The target is a carbon-nitrogen hydrolase family protein from an unclassified Vibrio.

Target sequence: LMGLQNDQNLVEAIRFLASFTEEIKNRFSQMAVTYNINIIAGSMPLIEDGKLYNVAYLLQRDGEINAQYKIHITPHEQKDWVIDGGDNVQVFETDAGKVGILICYDSEFPELGRMLAEQGAQIIFVPFWTDTKNGYQRVRICSQSRAIENECYVAIGGSVGNLPRVDNVDIQYAQSAVFSPSDIYFPH

Starting binder sequence: MSDEAERQFRAMFEPMSDDVVEIALAIYERAGRNVSREELYEIFDQGFKETLELFRRILRHYNNGKLSDEQYAQALRLLLNVYVFVLFDRVLRR

A model of the two together, with the target as the first chain:
């Protein structure tokens, strides 16, 4: 446990970060309706019953809002934020089909992708942010595996901070992708 | 005051939008739907506008000493992670 003098500052910082979650959820829900698109937003901190979670939202174009809690918390997240993991993964019904969400690190656990596939997920979305290229490669490689082994589509979307310098920018910034269960290639 | 900060925030955002737009176009093409590249960029630009005010509030909070460097980085991370997939219509159906 952190010392008592750090707990008050941490709680206030967590409350500040979590204060954006309701605004982001509402603003992007309005966008989903206005532009007639389904949106996945996240992840973001949510305080619920005195516990801190990491959550991603599915914001459907009919106004429905669904939430997926991050299941597996990294050691860094556990140490610095005292964050709790959720306890299930859910498939959500949409007018575009059955979707699942695996938040970043969760994509690296094959049992979670299997659970979504067994619930009938046709596509799994993986929102991510990593601070290294190596972290990005872990998410990308694992997401490809989830698509192959479960015969579903997996789409990753996010960013990488602190990338090494590269002369060819388009090679280094192809961060988002859609992986199919067959060898069908999507542009990056 | 914040012109340079806004420019830096936009520079972090723009490479993601190119990749996501191309993926959305591929999904829509597979679904047999027509959607213009310009319309998709407009949607992502609106998303940037929606988060720019939140970025300004985060920066102001950090400049007032209310966030550590790590907490500020995490708050920026949150905003960058908001930009997720544009419509996956009809890829999931026959």
């Amino acid at each position: 446990l952190m010392g008592l003098q750090n707990d008050q500052n941490l709680v206030e910082a967590i409350r500040f970060l979590a204060s954006f979650t309701e605004e982001i959820k509402n603003r992007f829900s309005q966008m989903a309706v206005t532009y007639n698109i389904n949106i996945i937003a996240g992840s973001m901190p949510l305080i619920e019953d005195g516990k801190l979670y990491n959550v991603a939202y599915l914001l459907q174009r009919d106004g429905e809002i669904n939430a997926q809690y991050k299941i597996h918390i990294t050691p860094h997240e556990q140490k610095d934020w005292v964050i709790d993991g959720g306890d299930n993964v859910q498939v959500f019904e949409t007018d575009a089909g059955k979707v699942g969400i695996l938040i970043c690190y969760d994509s690296e656990f094959p049992e979670l992708g299997r659970m979504l596939a067994e619930q009938g997920a046709q596509i799994i979305f993986v929102p991510f942010w990593t601070d290294t290229k190596n972290g990005y490669q872990r998410v990308r490689i694992c997401s490809q595996s989830r698509a192959i082994e479960n015969e579903c589509y997996v789409a990753i979307g996010g960013s990488v901070g602190n990338l090494p310098r590269v002369d060819n920018v388009d090679i280094q910034y192809a961060q988002s992708a859609v992986f199919s269960p067959s060898d069908i290639y999507f542009p990056h | 005051m914040s012109d340079e900060a806004e420019r830096q925030f936009r520079a972090m955002f723009e490479p993601m939008s190119d990749d996501v737009v191309e993926i959305a176009l591929a999904i829509y093409e597979r679904a047999g739907r027509n959607v213009s590249r310009e319309e998709l960029y407009e949607i992502f630009d609106q998303g940037f506008k929606e988060t720019l005010e939140l970025f300004r509030r985060i920066l102001r909070h950090y400049n007032n000493g209310k966030l550590s460097d790590e907490q500020y980085a995490q708050a920026l991370r949150l905003l960058l992670n908001v930009y997720v997939f544009v419509l996956f219509d009809r890829v999931l159906r026959r």

Every structure described here, and every gain, loss or tie, is a computational estimate rather than a measurement.

Judged against the starting binder, a design with leucine in place of Gln74, tryptophan in place of Leu78, tyrosine in place of Val84 and phenylalanine in place of Leu87 has a much firmer predicted hold. It becomes the template for further mutations. On the binder's third helix, Leu74 trades target Trp81 for Ala13, Ile14 and Leu163, while Trp78 adds target Leu17 to Met44 and Pro45. Loop residue Tyr84 extends from target Ile39 to Phe28 and Ala41. On the binder's strand, Phe87 pairs backbones with target Asn38, which leucine only lay against, and reaches Ile40, Leu58, Val99 and Phe125. Greater hydrophobic burial is a likely cause, but the pose also shifts and no single mutation can be credited.

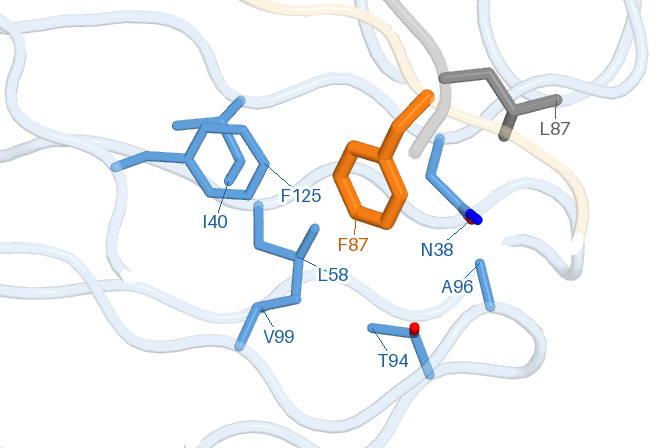
Phenylalanine in place of binder Leu87 near target Asn38, Ile40 and Phe125, with the old side chain gray, the new one orange and target residues blue. Throughout, dashed lines are the polar contacts of just the one model drawn; some don't hold up in repeat predictions, and the text doesn't count them.

Putting lysine in place of Glu42, methionine in place of Gln46, threonine in place of Leu80 and phenylalanine in place of Asp89 seems to hurt predicted binding badly. Binder Leu80 rests on target Ile171 and makes a backbone hydrogen bond to Tyr173, whereas the smaller threonine has no steady partner. In the second helix, Met46 keeps target Tyr35 but loses Met31, and position 42 stays unengaged. Loop residue Phe89 settles against target Ala96, apparently too little compensation.

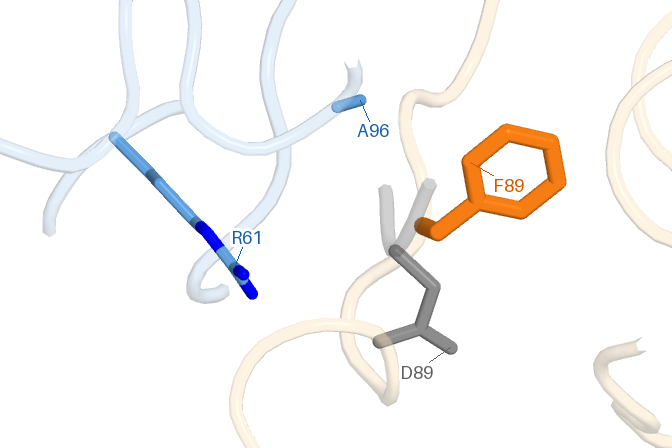
Phenylalanine in place of binder Asp89, with target Arg61 and Ala96.

Another design has aspartate in place of Met16, phenylalanine in place of Gln46 and isoleucine in place of Val91. It is predicted to bind far more weakly than the template, and no reliable complex emerges. In the template, binder Met16 lies on target Tyr173, Gln46 on Met31 and Tyr35, and Val91 pairs backbones with Ala96. A charge against an aromatic ring, or extra bulk at 46, could be responsible, but there are no new contacts to check.

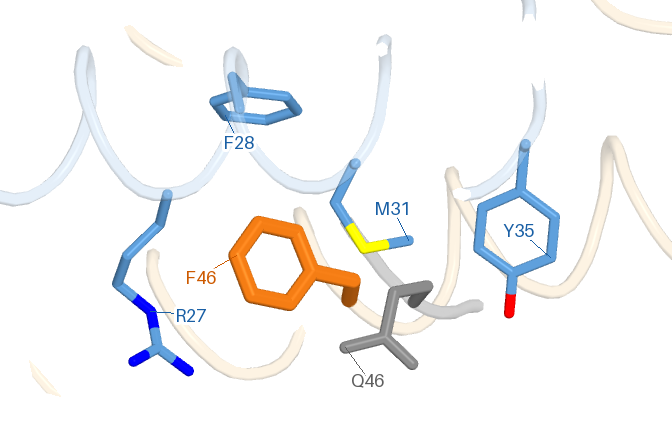
Phenylalanine in place of binder Gln46, with target Arg27, Phe28, Met31 and Tyr35.

With serine in place of Glu50, tyrosine in place of Asp89 and tryptophan in place of Arg90, the modelled hold is looser than the template's. Serine is uncharged and gives up the second helix's salt bridge to target Arg27, though binder Glu53 forms one instead. The loop aromatics find little: Tyr89 meets target Ile37 and Trp90 only grazes Ala96. Several contacts from the binder's first helix also disappear.

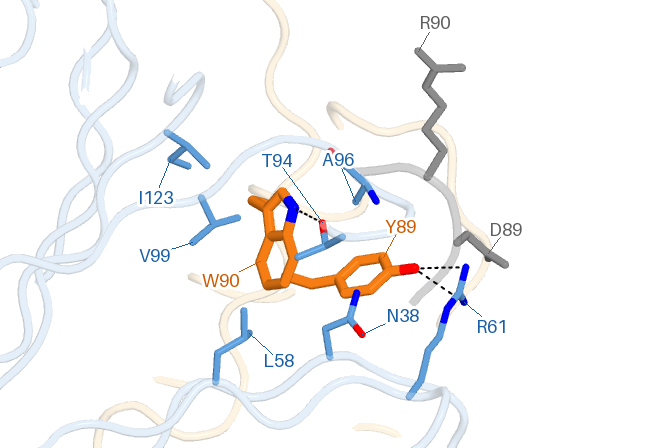
Tyrosine in place of binder Asp89 and tryptophan in place of Arg90 near target Arg61 and Ala96, with the old binder laid onto the new pose.

Introducing methionine in place of Phe13, serine in place of Asp19, lysine in place of Ile58 and tyrosine in place of Phe87 appears, by prediction, to do serious harm. Binder Tyr87 lies against target Ile37, abandoning both the pocket around Ile40 and Phe125 and the pairing with Asn38. Its hydroxyl may suit that nonpolar pocket poorly. Binder Lys58 stays on target Phe20 but brings a charge there. It and binder Ser19 gain hydrogen bonds, to target Ser19 and Ser176 respectively, while position 13 remains out of contact.

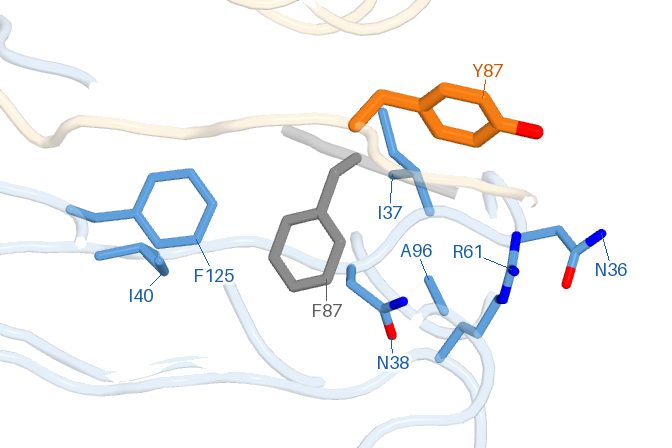
Tyrosine in place of binder Phe87, with target Ile37, Asn38, Ile40 and Phe125.

A design carrying arginine in place of Glu42, phenylalanine in place of Leu74 and leucine in place of Tyr84 is expected to bind much more weakly than the template. Binder Phe74 keeps target Ile14 but exchanges Ala13 and Leu163 for Trp81. Leu84 merely brushes target Ile39 and Ile40, where tyrosine spanned Phe28, Ile39 and Ala41, and Arg42 hardly reaches target Tyr35. The pose moves, suggesting that shape matters as well as hydrophobicity.

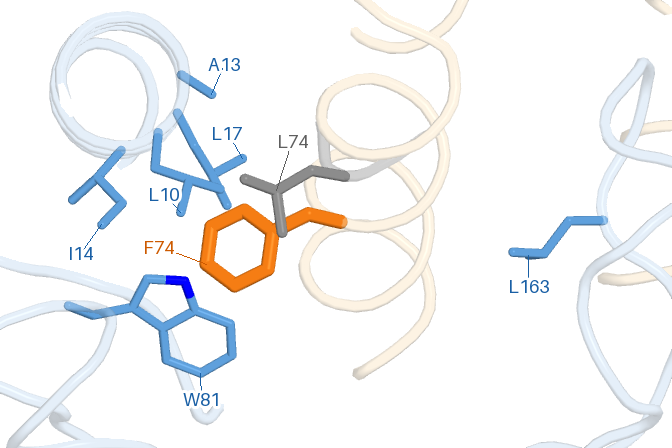
Phenylalanine in place of binder Leu74, with target Ala13, Ile14, Trp81 and Leu163.

Against the template, a design with aspartate in place of Glu42, glycine in place of Ile58, alanine in place of Arg77 and histidine in place of Phe85 has a far looser computed hold. Its placement is too uncertain to read. The mutations remove binder side chains that covered target Phe20 (Ile58) and Trp129 and Leu163 (Arg77), and put a polar ring where Phe85 sat among target Ile40, Phe125 and Ile156. Glycine also tends to destabilize helices. Any of these seems a likelier cause than the unengaged position 42.

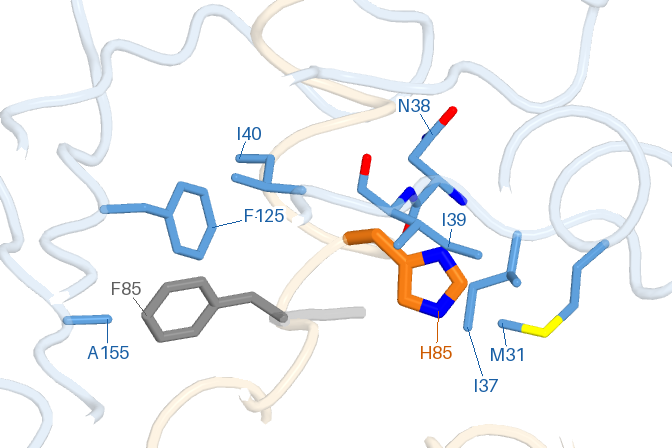
Histidine in place of binder Phe85 near target Ile39, Ile40 and Phe125, with the variant laid onto the earlier design's pose.

Having isoleucine in place of Leu54, phenylalanine in place of Leu79 and phenylalanine in place of Leu92 seems to help predicted binding, and this design becomes the template. Ile54, on the second helix, adds target Phe20 to Glu23 and Ile24. Phe79, on the third, reaches target Leu17 and Ile24, where leucine scarcely met the latter. In the binder's tail, Phe92 keeps target Gln122 and Ile123, loses Tyr153 and gains a backbone hydrogen bond to Gln122. Fuller coverage of the target's nonpolar helical face may account for the gain.

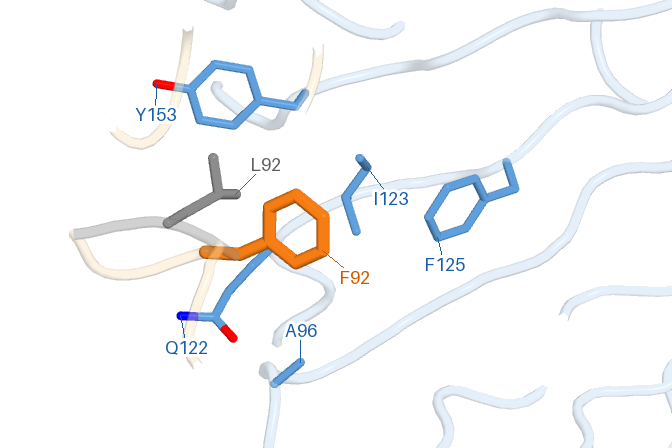
Phenylalanine in place of binder Leu92, with target Gln122, Ile123 and Tyr153.

Next come leucine in place of Ile23 and leucine in place of Val86. This binder is predicted to bind more weakly than the template. Leu23, in the first helix, meets the same target residues as before, Ser176, Ala177 and Val178, and Leu86 sits more fully on target Ile37 and Ile39 than valine did. These contacts do not explain the drop, although leucine is generally less suited to a strand than valine.

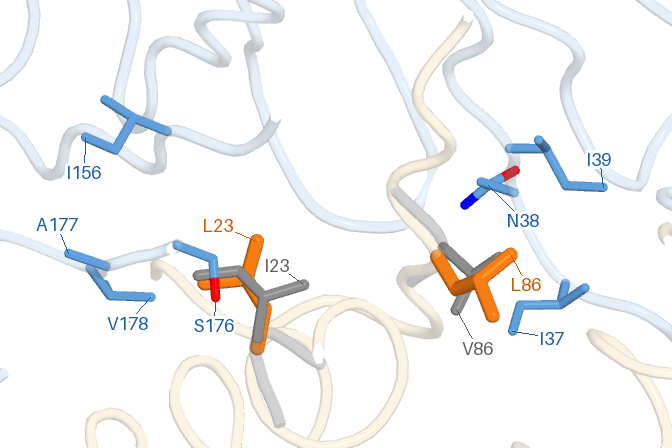
Leucine in place of binder Ile23 and Val86, with target Ile37, Ile39 and Ser176 to Val178.

Compared with the template, a design with glutamate in place of Arg77, serine in place of Asn81 and proline in place of Asp89 has a looser predicted grip. Binder Arg77 hydrogen-bonds to target Ser159 and the Gly161 backbone, and Asn81 also bonds to Ser159. Glu77 and Ser81 touch target Trp129 but make none of these bonds, so the third helix probably loses polar anchoring. Pro89 gains contact with target Arg61 and Asp95.

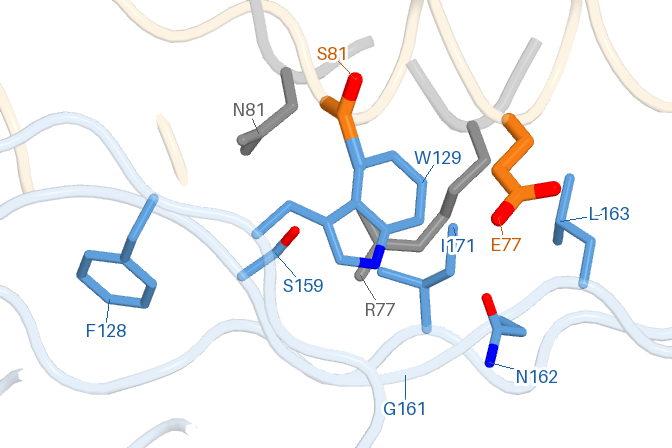
Glutamate in place of binder Arg77 and serine in place of Asn81, with target Trp129, Ser159 and Gly161.

Using isoleucine in place of Val82 and asparagine in place of Arg94 seems to do essentially nothing to predicted binding, so the template stays. At the end of the third helix, Ile82 keeps target Met44 and adds Ile24 and Phe28, but lacks valine's backbone pairing with Gly42. The two effects may cancel. Binder position 94 only skims target Gln122 in either form.

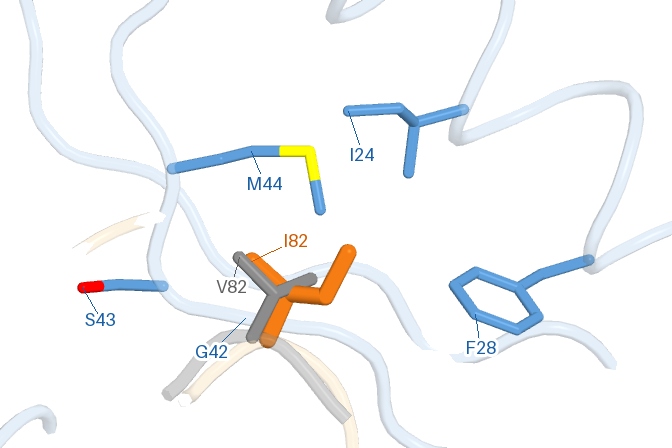
Isoleucine in place of binder Val82, with target Ile24, Phe28, Gly42 and Met44.

Another design combines tryptophan in place of Arg77, asparagine in place of Phe79 and lysine in place of Arg93. Its computed binding is weaker than the template's. Binder Trp77 still covers target Trp129, Leu163 and Ile171 but loses arginine's hydrogen bonds, suggesting that bulk alone is insufficient. Small, polar Asn79 largely withdraws from target Leu17 and Ile24, and Lys93 is peripheral, just reaching target Gln122.

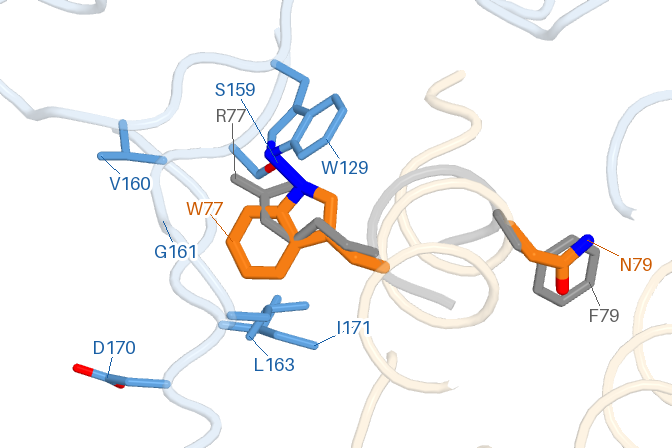
Tryptophan in place of binder Arg77 and asparagine in place of Phe79, with target Trp129, Ser159, Leu163 and Ile171.

With lysine in place of Arg30 and aspartate in place of Asn81, the modelled hold on the target is looser. Lys30, in the first helix, keeps target Tyr153 but loses both arginine's contact with Val178 and the hydrogen bond to its backbone. Asp81 lies against target Trp129 without asparagine's bond to Ser159. Both mutations are conservative in size, so the exact hydrogen-bonding groups probably matter.

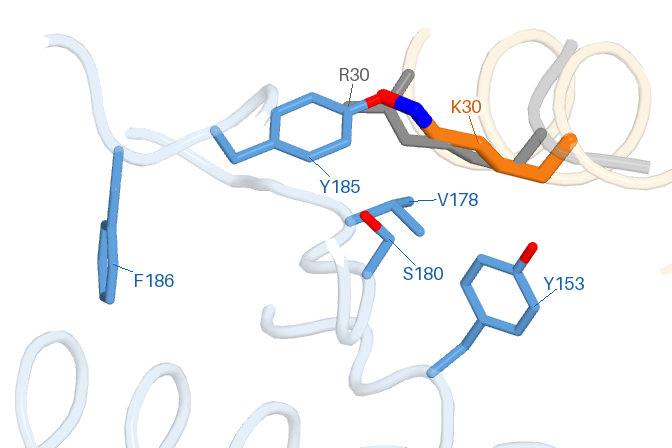
Lysine in place of binder Arg30, with target Tyr153 and Val178.

Combining glutamate in place of Asp19, lysine in place of Arg30, leucine in place of Tyr62 and lysine in place of Phe85 seems to hurt greatly in the prediction. Binder Lys85 leaves the site formed by target Ile40, Phe125 and Ile156 for Phe28 and Ile39, and backbone pairing with Ile40 is lost. Burying a charge there would likely be costly. Glu19 gives up the hydrogen bond to target Ser176, Lys30 again misses target Val178, and Leu62 meets target Phe16 where tyrosine met Val166.

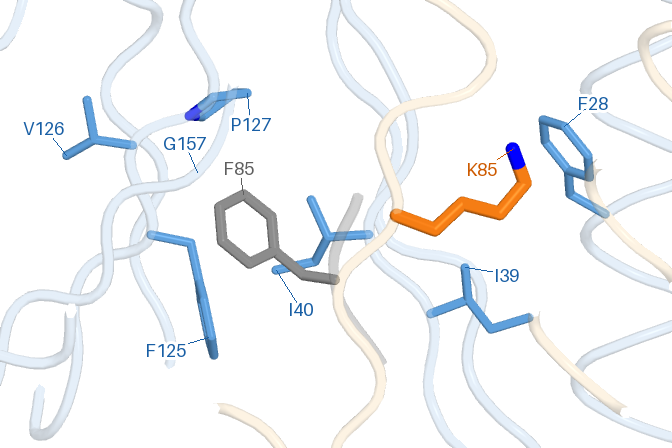
Lysine in place of binder Phe85, with target Phe28, Ile39, Ile40 and Phe125.

A further design has leucine in place of Ile23 and isoleucine in place of Ala75. It is predicted to bind more strongly than the template and takes over that role. Binder Ala75 is only just within reach of target Ala13 and Leu17, whereas isoleucine fits against both and adds Phe16. Leu23 retains only target Ser176. Since Leu23 also appeared in a weaker design, filling the gap beside the third helix is the likelier benefit, though Ile75 is not tested alone.

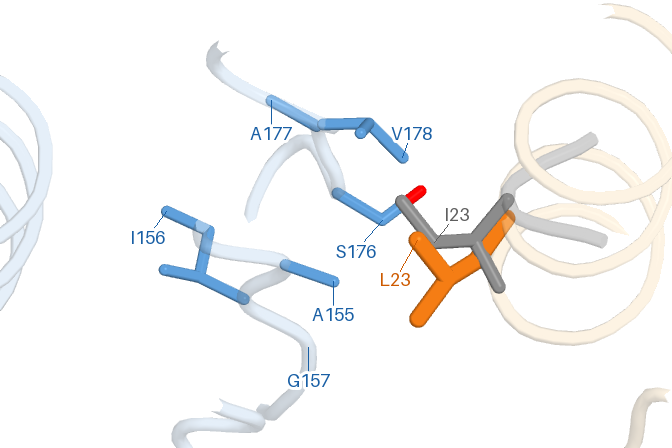
Leucine in place of binder Ile23, with target Ser176, Ala177 and Val178.

Judged against this template, a design with lysine in place of Arg30, lysine in place of Tyr83 and leucine in place of Tyr84 has a looser predicted hold. Lys30 preserves a salt bridge to target Asp183 but again lacks the bond to the Val178 backbone. Leu84 lies on target Phe28 and Ala41, where tyrosine now covers Gly157 and Gly158. Lys83 takes over that surface and pairs backbones with target Gly42, whereas Tyr83 had no steady contact. With these offsetting changes, the cause is unclear.

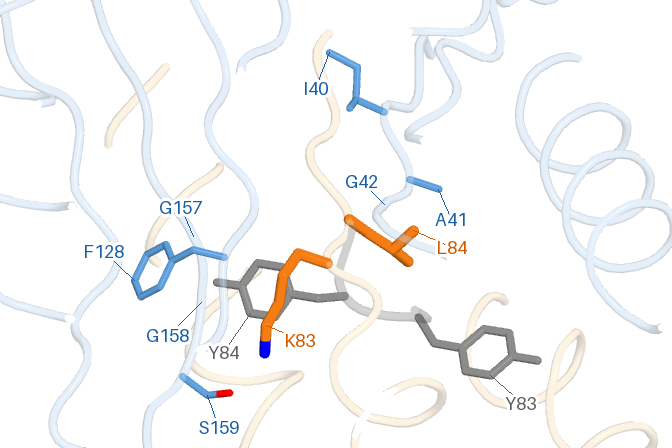
Lysine in place of binder Tyr83 and leucine in place of Tyr84 near target Gly42, Gly157 and Gly158, with the old binder laid onto the new pose.

Placing glutamine in place of Leu23, leucine in place of Glu50 and isoleucine in place of Arg57 appears to damage predicted binding severely. The second helix loses the salt bridges from Glu50 to target Arg27 and from Arg57 to target Glu23, although both replacements keep nonpolar contacts. Binder Glu53 picks up target Arg27 but sits near the like-charged Glu23. Gln23 adds hydrogen bonds to the backbones of target Ile156 and Ala177, which apparently cannot offset the losses.

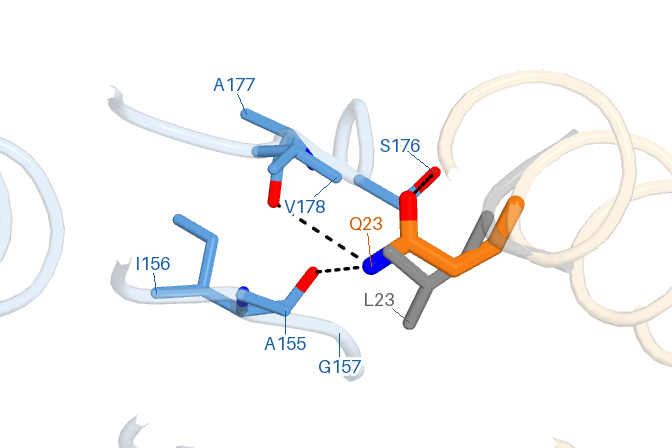
Glutamine in place of binder Leu23, with target Ile156, Ser176 and Ala177.

Another design carries valine in place of Tyr62 and isoleucine in place of Phe88. It is expected to bind far more weakly than the template. In the current template's model the binder strand has slipped by one residue, so Phe88 now pairs with target Asn38 and sits among Ile40, Ala96 and Phe125. Ile88 loses all of this and meets only target Ile37. That seems the likelier cause, since Val62 gains contact with target Phe16 where tyrosine had no steady partner.

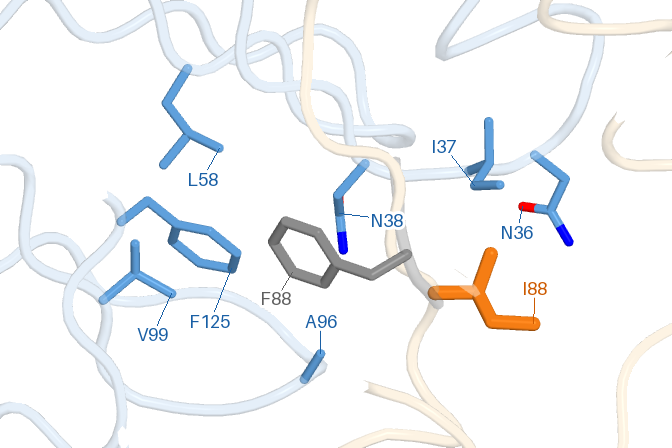
Isoleucine in place of binder Phe88, with target Ile37, Asn38, Ala96 and Phe125.

The best design overall carries Leu23, Ile54, Leu74, Ile75, Trp78, Phe79, Tyr84, Phe87 and Phe92. It is predicted to bind far better than the starting binder, with a confidently modelled interface.

Final binder sequence: MSDEAERQFRAMFEPMSDDVVELALAIYERAGRNVSREELYEIFDQGFKETLEIFRRILRHYNNGKLSDEQYALILRWFLNVYYFVFFDRVFRR

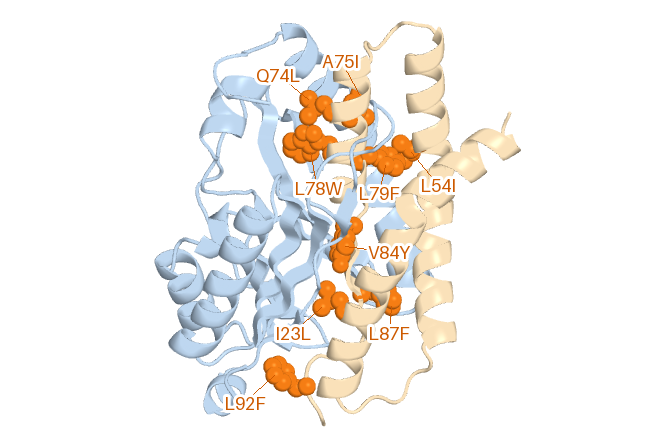
The whole final complex, with the target pale blue, the binder pale orange and side chains that differ from the start as orange spheres.

The predictions favor a well-fitted hydrophobic third helix, with Leu74 and Ile75 against the target helix spanning Leu10 to Leu17, and Trp78 reaching target Met44, Trp81 and Trp129. They also favor a binder strand paired with target Asn38 and Ile40 that offers phenylalanine to the pocket by Phe125. Its register varies between models, so binder positions 85, 87 and 88 are all best kept as phenylalanine. Binder positions 54 and 58 suit aliphatic side chains over target Phe20.

Around this core, the models prefer specific polar partners: binder Arg30 for the target's Val178 backbone and Asp183, Glu50 for target Arg27, Arg57 for target Glu23, and Arg77 and Asn81 as hydrogen bonders near target Trp129. They argue against polar or charged groups at the strand's aromatic positions, shrinking binder residues 79, 80 or 84, and trading salt bridges or hydrogen bonds for bulk. Because mutations always come in groups, each of these preferences remains an inference.